The starting design is a 66-residue minibinder with two helices, modelled lying against a largely helical surface of the protein GrpE from Candidatus Marinimicrobia. Every structure and change in binding described here is computed, and none is measured.

Target sequence: MKKDETQKDTRDHEILEDEKSPDVNKGKTKSKEKEQQKNSEEKSKKKKEEAQQPEAEKTEPAEEKETDPLQILMDQLAQTEEQKKDLEDKFIRLVAEFDNYKKRMSRDFERQSEMVREKILLSLLPIMDDLDRLLQHEGENGNVSLEGIKLIRNNFERILNNYGVKTFESVGQPFDPEKHDAMMTRKSEEYDVPTVVEEFEKGYKINDKVLRHARVVVSAAE

Starting design: MISEELIERHERLQAMAQEVREAVRRGDDVEEILALVDELIEATERAGEALERDRRRFRRRLRRAA

Folding the sequences together gives this model.
Amino acid sequence: MKKDETQKDTRDHEILEDEKSPDVNKGKTKSKEKEQQKNSEEKSKKKKEEAQQPEAEKTEPAEEKETDPLQILMDQLAQTEEQKKDLEDKFIRLVAEFDNYKKRMSRDFERQSEMVREKILLSLLPIMDDLDRLLQHEGENGNVSLEGIKLIRNNFERILNNYGVKTFESVGQPFDPEKHDAMMTRKSEEYDVPTVVEEFEKGYKINDKVLRHARVVVSAAE
Amino acid sequence: MISEELIERHERLQAMAQEVREAVRRGDDVEEILALVDELIEATERAGEALERDRRRFRRRLRRAA
Repeated sequence: MKKDETQKDTRDHEILEDEKSPDVNKGKTKSKEKEQQKNSEEKSKKKKEEAQQPEAEKTEPAEEKETDPLQILMDQLAQTEEQKKDLEDKFIRLVAEFDNYKKRMSRDFERQSEMVREKILLSLLPIMDDLDRLLQHEGENGNVSLEGIKLIRNNFERILNNYGVKTFESVGQPFDPEKHDAMMTRKSEEYDVPTVVEEFEKGYKINDKVLRHARVVVSAAE
Repeated sequence: MISEELIERHERLQAMAQEVREAVRRGDDVEEILALVDELIEATERAGEALERDRRRFRRRLRRAA
């Protein structure tokens, strides 16, 4: 059971190598070579058979109505070159599509990794809420433990700051749906509408991104 | 692409966070709560290290695929 990490790494490595699989390229290369060789042999055989037609036929006027064996060979060469160009164009497109896929996978993985980090940090924030609530209600929870609660909160906040997690000020700020969840409204003559007048739960940001909305009371005209 | 290790570490962190919250709500001894918080902080750092290992592993695999 403690060996799962080693087996997982081996499996992930093998899976990625199989997706890179050169079998697709190898198969296409072999088919291309066989087709090209087969076409060359057919052209040579066709040219020799047409060269055995008697040119002593008087039906070869200056108009040159007969099919020229060299022209037939040149047409077949041009067709083969067009097929080669078409395959090269398809290969270039496939390479570009694969590069775009890798860029998208890289971006998606980084986003997913960031979401995991955020979920971990989010799961810690309710502890801060409980500590803040206890500190706001001094004397209701037994003053003998107040200094211990402050130590816990300050130590935890410092660690959150090391991860770039900080609270933001909400009270007195204009209501912003990207930062605040309005739980209720309250009449206020002190603030313009809509402004945050009270904060039930602190909002947090990680660097410049909102990690958790503040839960607030917003001013209303009533 | 999230590894099973990270999923397990995240679930453990949620359980540990819940234990801390319950200890705070019960009014348990402050030193016991501090010990639980220290364990939670260490587990959080371990999860961060595991996340960074997964990121390095994934980037290395993408470079080989090129």

The binder's first helix runs along the target from Lys119 to Leu131, where binder Arg21 and Arg25 form salt bridges with target Asp130. Its second helix sets nonpolar side chains against target Ile152, Leu124 and Ile159, then continues past Arg117, Glu110 and Phe109 to Met105. Each variant carries one or more swaps in the binder and is compared with the parent, the best design so far.

## Variant 1: A47L+R59K

Binder Ala47 grazes target Ile120, and binder Arg59 forms a salt bridge with target Glu110. If we make A47L+R59K, do we lose affinity?

Prediction: Yes, modelled affinity falls, and the parent stays. The variant has no reliable pose from which to read contacts. Leucine may crowd the site, or lysine may pair less well with Glu110, but the two effects cannot be separated.

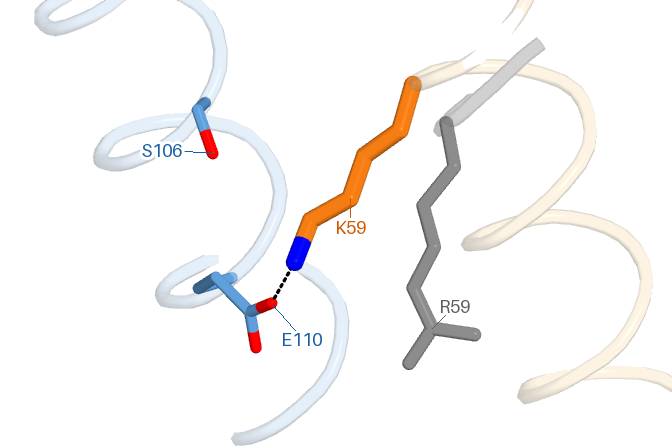
R59K near target Ser106 and Glu110, with the old side chain gray, the new one orange and target residues blue. The close-ups each come from a single predicted structure, whose polar contacts are dashed; only those that persist from model to model count as bonds in the text.

## Variant 2: A65Y

Binder Ala65, near the chain's end, brushes target Phe98 and Lys102. Could A65Y give the binder a tighter hold on the target?

Prediction: No, the computed hold stays similar, so the swap is dropped. The tyrosine does pack against Phe98, but a contact at a helix end, where fraying is common, may be worth little.

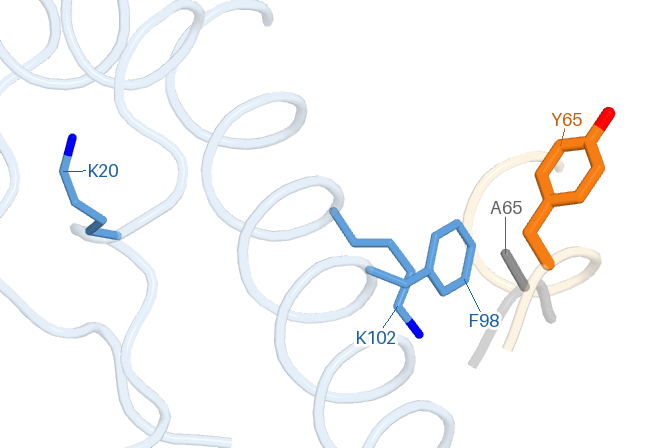
A65Y with target Lys20, Phe98 and Lys102.

## Variant 3: R55L+R61E

Binder Arg55 rests on target Phe109 and Ser113 and pairs with Glu110, although it also lies near the like charge of Arg117. Binder Arg61 only skims target Asp12. What's R55L+R61E likely to do to binding?

Prediction: Likely diminish it, so the parent stands. No dependable pose emerges. Leucine cannot form the salt bridge, and glutamate could repel Asp12, so either swap may contribute.

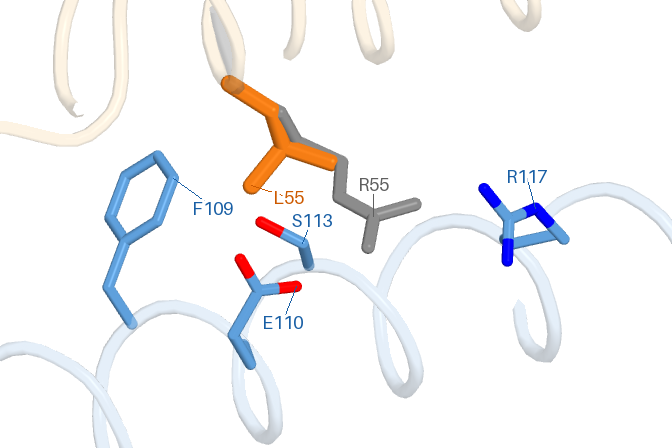
R55L, laid onto the parent's pose, with target Phe109, Glu110, Ser113 and Arg117.

## Variant 4: I2E+A17G

Binder Ile2 packs against target Gln112 and Val116, while binder Ala17 lightly touches target Ser123 and Ile127. Does I2E+A17G cost us affinity?

Prediction: Yes, affinity is predicted to fall, and neither swap is kept. The pose is again uncertain. Plausibly, a charge suits Val116 poorly, or glycine weakens the first helix and offers Ile127 no side chain.

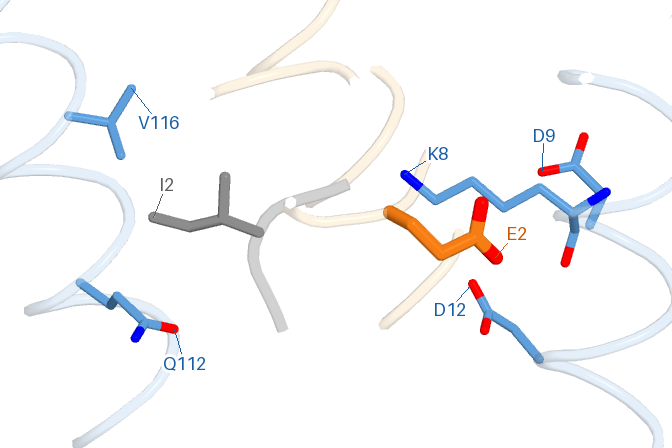
I2E, laid onto the parent's pose, with target Lys8, Asp9, Asp12, Gln112 and Val116.

## Variant 5: A17V

Binder Ala17 has only its small methyl group to offer target Ser123 and Ile127. Could A17V tighten the hold?

Prediction: Yes, the modelled hold is tighter, and this variant becomes the parent. Val17 packs against Ile127. As the only swap, it earns the credit, probably because its two extra carbons fill space beside a nonpolar target side chain.

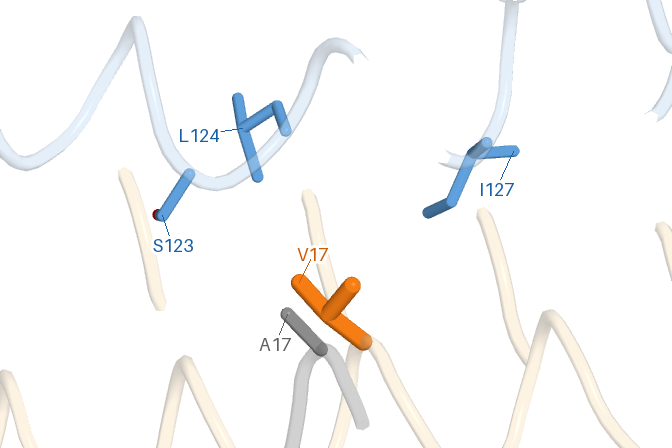
A17V with target Ser123, Leu124 and Ile127.

## Variant 6: H10L+F58W

In this parent, binder His10 leans on target Ile120, and binder Phe58 on target Met105 and Phe109. What's H10L+F58W likely to do to binding?

Prediction: Likely weaken it, so we keep the parent. Leu10 reaches Val116 as well as Ile120, and Trp58 retains both of phenylalanine's partners. These contacts do not explain the loss, and neither swap can be singled out.

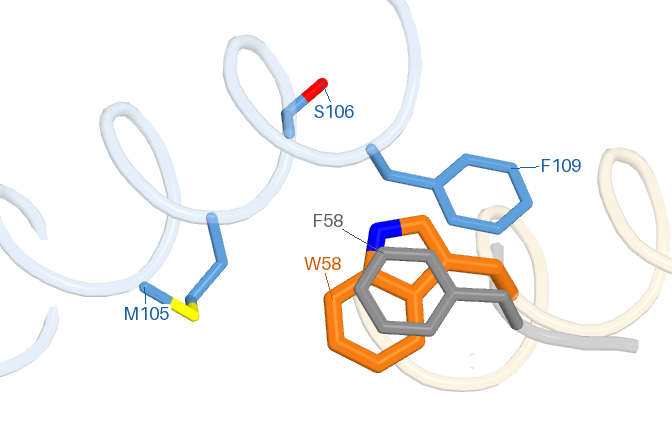
F58W with target Met105, Ser106 and Phe109.

## Variant 7: F58L

The ring of binder Phe58 spans target Met105 and Phe109. If we make F58L, do we lose affinity?

Prediction: Yes, computed affinity falls sharply, and the parent is unchanged. Leu58 still meets Phe109 but no longer packs on Met105. This particular parent may rely on the ring's broader coverage, although that is an incomplete explanation for so large a drop.

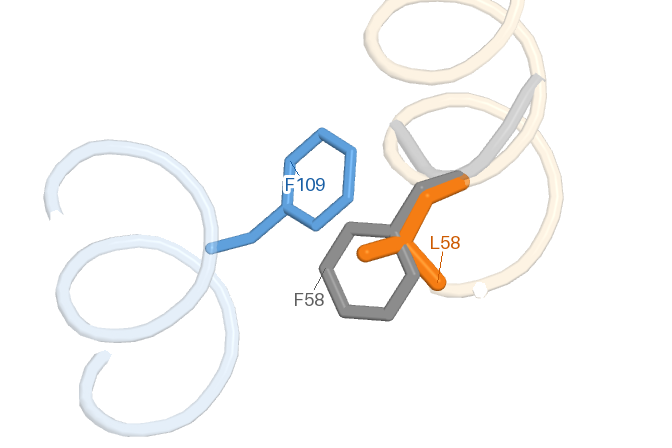
F58L beside target Phe109, with the old binder laid onto the new pose.

## Variant 8: E45A+L62M

Binder Glu45 makes marginal contact with target Tyr163, and binder Leu62 sits against target Ser106. Could E45A+L62M give a tighter hold?

Prediction: Yes, a tighter hold is expected, and both swaps join the parent. Ala45 remains marginal, while Met62 packs against target Lys102. Binder Phe58 picks up target Ser106 and binder Ala65 picks up target Phe98, but binder Leu13 loses target Ile120. Flexible methionine may help seat the helix end, or alanine may stabilize the helix; the credit cannot be divided.

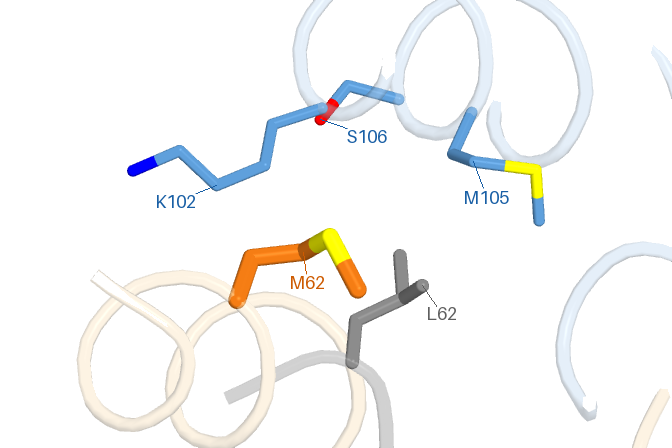
L62M with target Lys102, Met105 and Ser106.

## Variant 9: H10Y+G48F

Binder His10 now lies against target Lys119 and Ile120, and binder Gly48 has no lasting contact. What's H10Y+G48F likely to do to binding?

Prediction: Likely enhance it, and this becomes the parent. Tyr10 keeps the same partners, while Phe48 packs among target Arg117, Ile120, Leu121 and Tyr163. Binder Gln14 gains a hydrogen bond to target Ser123, and binder Val37 loses target Phe156. Filling a largely nonpolar space that glycine leaves empty is a plausible cause, though G48F is not tested alone.

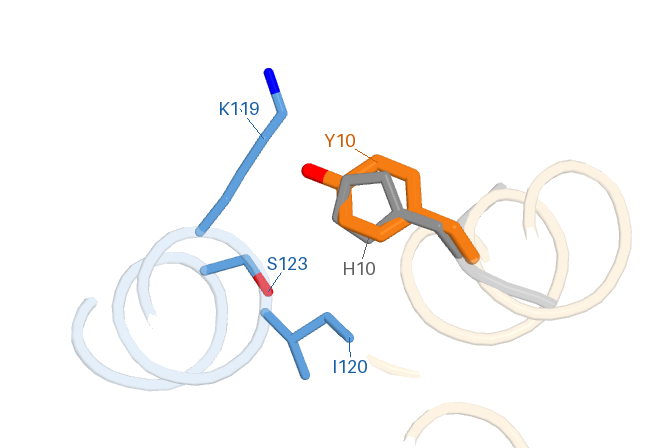
H10Y with target Lys119, Ile120 and Ser123, the old binder laid onto the new pose.

## Variant 10: I41G

Binder Ile41 packs against target Ile159. Do we give up affinity with I41G?

Prediction: No, modelled affinity is kept, but without a gain the parent stays. Gly41 only grazes target Ile159 and Tyr163. Meanwhile binder Leu13 and Val37 settle against target Leu124 and Phe156, respectively, which may compensate.

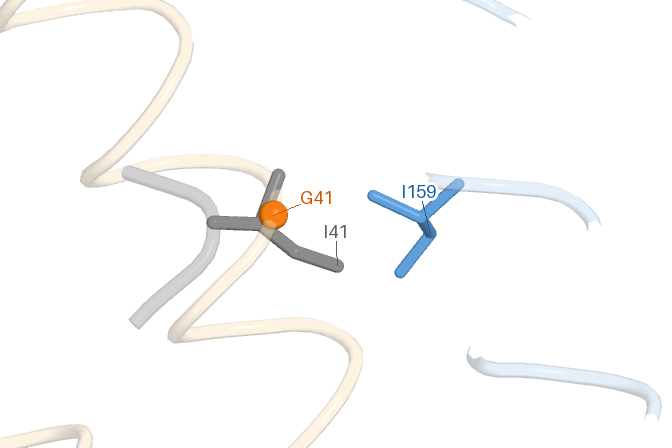
I41G beside target Ile159.

## Variant 11: R12D+V24I

Binder Arg12 has no regular partner on the target, and binder Val24 rests on target Leu131. Could R12D+V24I strengthen the hold?

Prediction: No, the predicted hold stays similar, and the swaps are set aside. Asp12 also stays clear of the target, and Ile24 still meets Leu131. Binder Arg25 loses its salt bridge with target Asp130, so that pairing may be dispensable, or its loss may be offset.

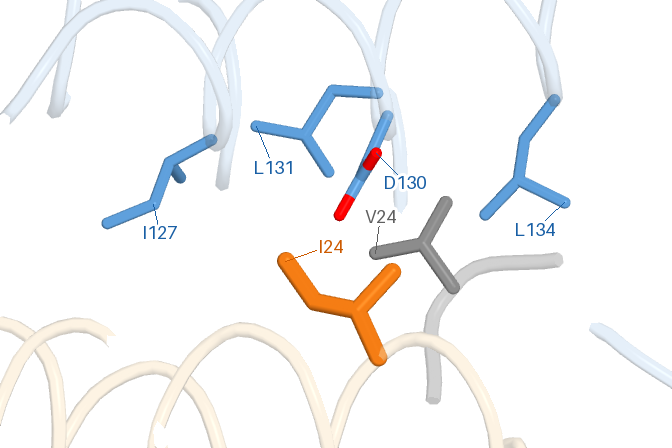
V24I with target Ile127, Asp130, Leu131 and Leu134.

## Variant 12: E8K+F58L

Binder Glu8 makes no steady contact, while binder Phe58 now covers target Met105, Ser106 and Phe109. What's E8K+F58L likely to do to binding?

Prediction: Likely nothing, so the parent remains. Lys8 finds no partner, and Leu58 keeps only Phe109. F58L is costly in variant 7, so its effect appears to depend on context. The swaps adopted since then may make the ring less necessary, though a contribution from E8K cannot be excluded.

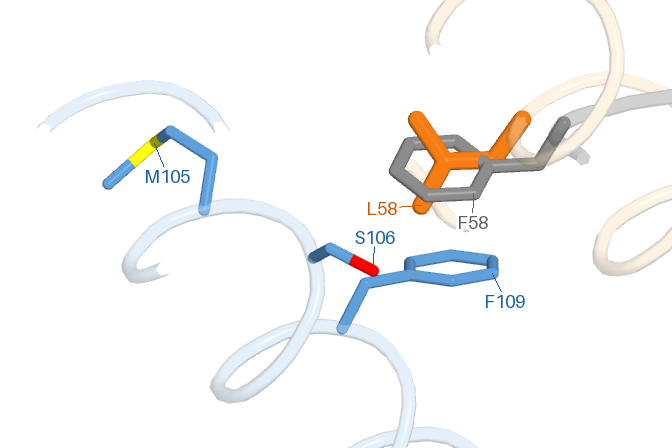
F58L with target Met105, Ser106 and Phe109.

## Variant 13: F58H

Binder Phe58 starts from the same contacts with target Met105, Ser106 and Phe109. If we make F58H, do we lose affinity?

Prediction: No, computed affinity holds, and the parent stays. The smaller, more polar histidine packs only against Phe109. This single swap suggests that the current parent can spare the other contacts.

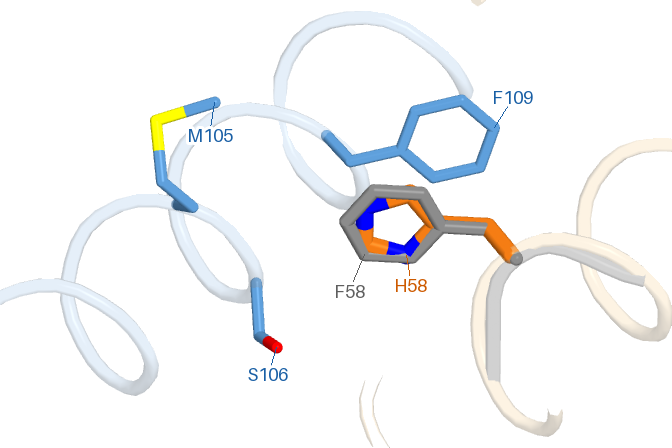
F58H with target Met105, Ser106 and Phe109, the old binder laid onto the new pose.

## Variant 14: M1G

Binder Met1 now just brushes target Phe109. Could M1G give a tighter hold?

Prediction: No, the modelled hold is much the same, and the swap is not adopted. Gly1 is similarly marginal, so this terminal side chain probably contributes little.

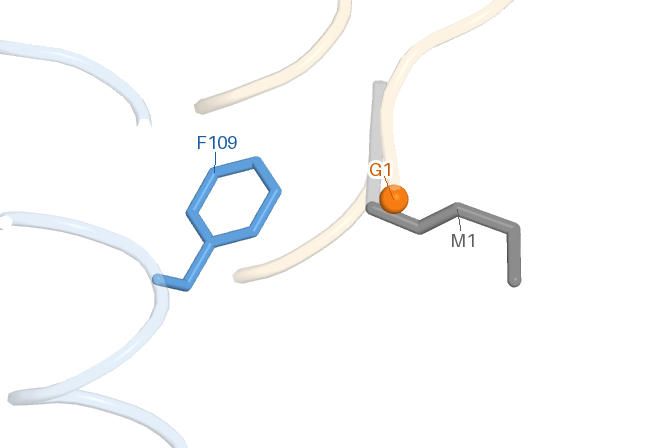
M1G beside target Phe109.

## Variant 15: F58H+A65P

Binder Phe58 packs against target Met105, Ser106 and Phe109, and binder Ala65 skims target Phe98 and Lys102. What's F58H+A65P likely to do to binding?

Prediction: Likely little or nothing, leaving the parent in place. His58 keeps Ser106 and Phe109, Pro65 has no steady contact, and binder Met1 gains target Gln112. Proline disrupts helices, but so near the end there is probably little to disturb.

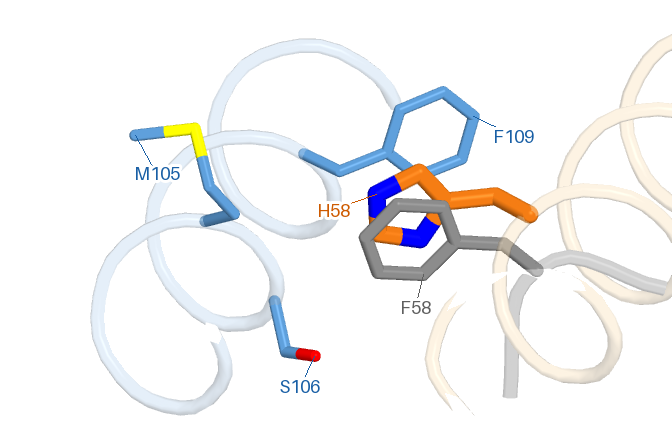
F58H with target Met105, Ser106 and Phe109.

## What this target wants

The best design is variant 9, which carries H10Y+A17V+E45A+G48F+L62M. It is predicted to bind far better than the start, and its interface is modelled with confidence.

Final design: MISEELIERYERLQAMVQEVREAVRRGDDVEEILALVDELIEATARAFEALERDRRRFRRRMRRAA

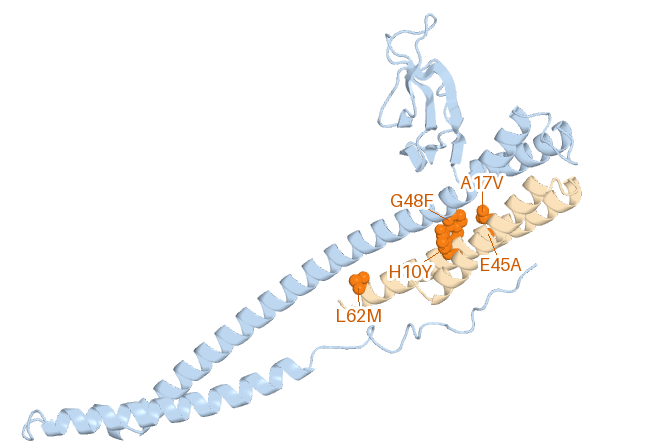
The final complex, with the target pale blue, the binder pale orange and the side chains that differ from the start shown as orange spheres.

The predictions favor filling nonpolar space along the middle of the interface. The clearest case is valine at binder position 17, against target Ile127. Phenylalanine at 48, beside target Ile120, Leu121 and Tyr163, is favored together with tyrosine at 10, and methionine at 62 together with alanine at 45. Binder Val20, Val24, Val30, Ile33, Leu34, Leu40 and Leu51 supply further nonpolar packing, though their individual worth is not established.

Among polar contacts, the favored design keeps binder Arg21 and Arg25 paired with target Asp130, binder Arg55 and Arg59 with target Glu110, and binder Gln14 with target Ser123. Variants that replace Arg55, Arg59 or Ile2 fare worse, as does the one with H10L+F58W, but each has two swaps, so these are cautions only.

Phenylalanine is the safest modelled choice at binder position 58, since leucine there is tolerated in one setting and very costly in another. Position 41 can lose its side chain in the final design, and the predictions give little reason to pursue extra contacts at positions 1 and 65.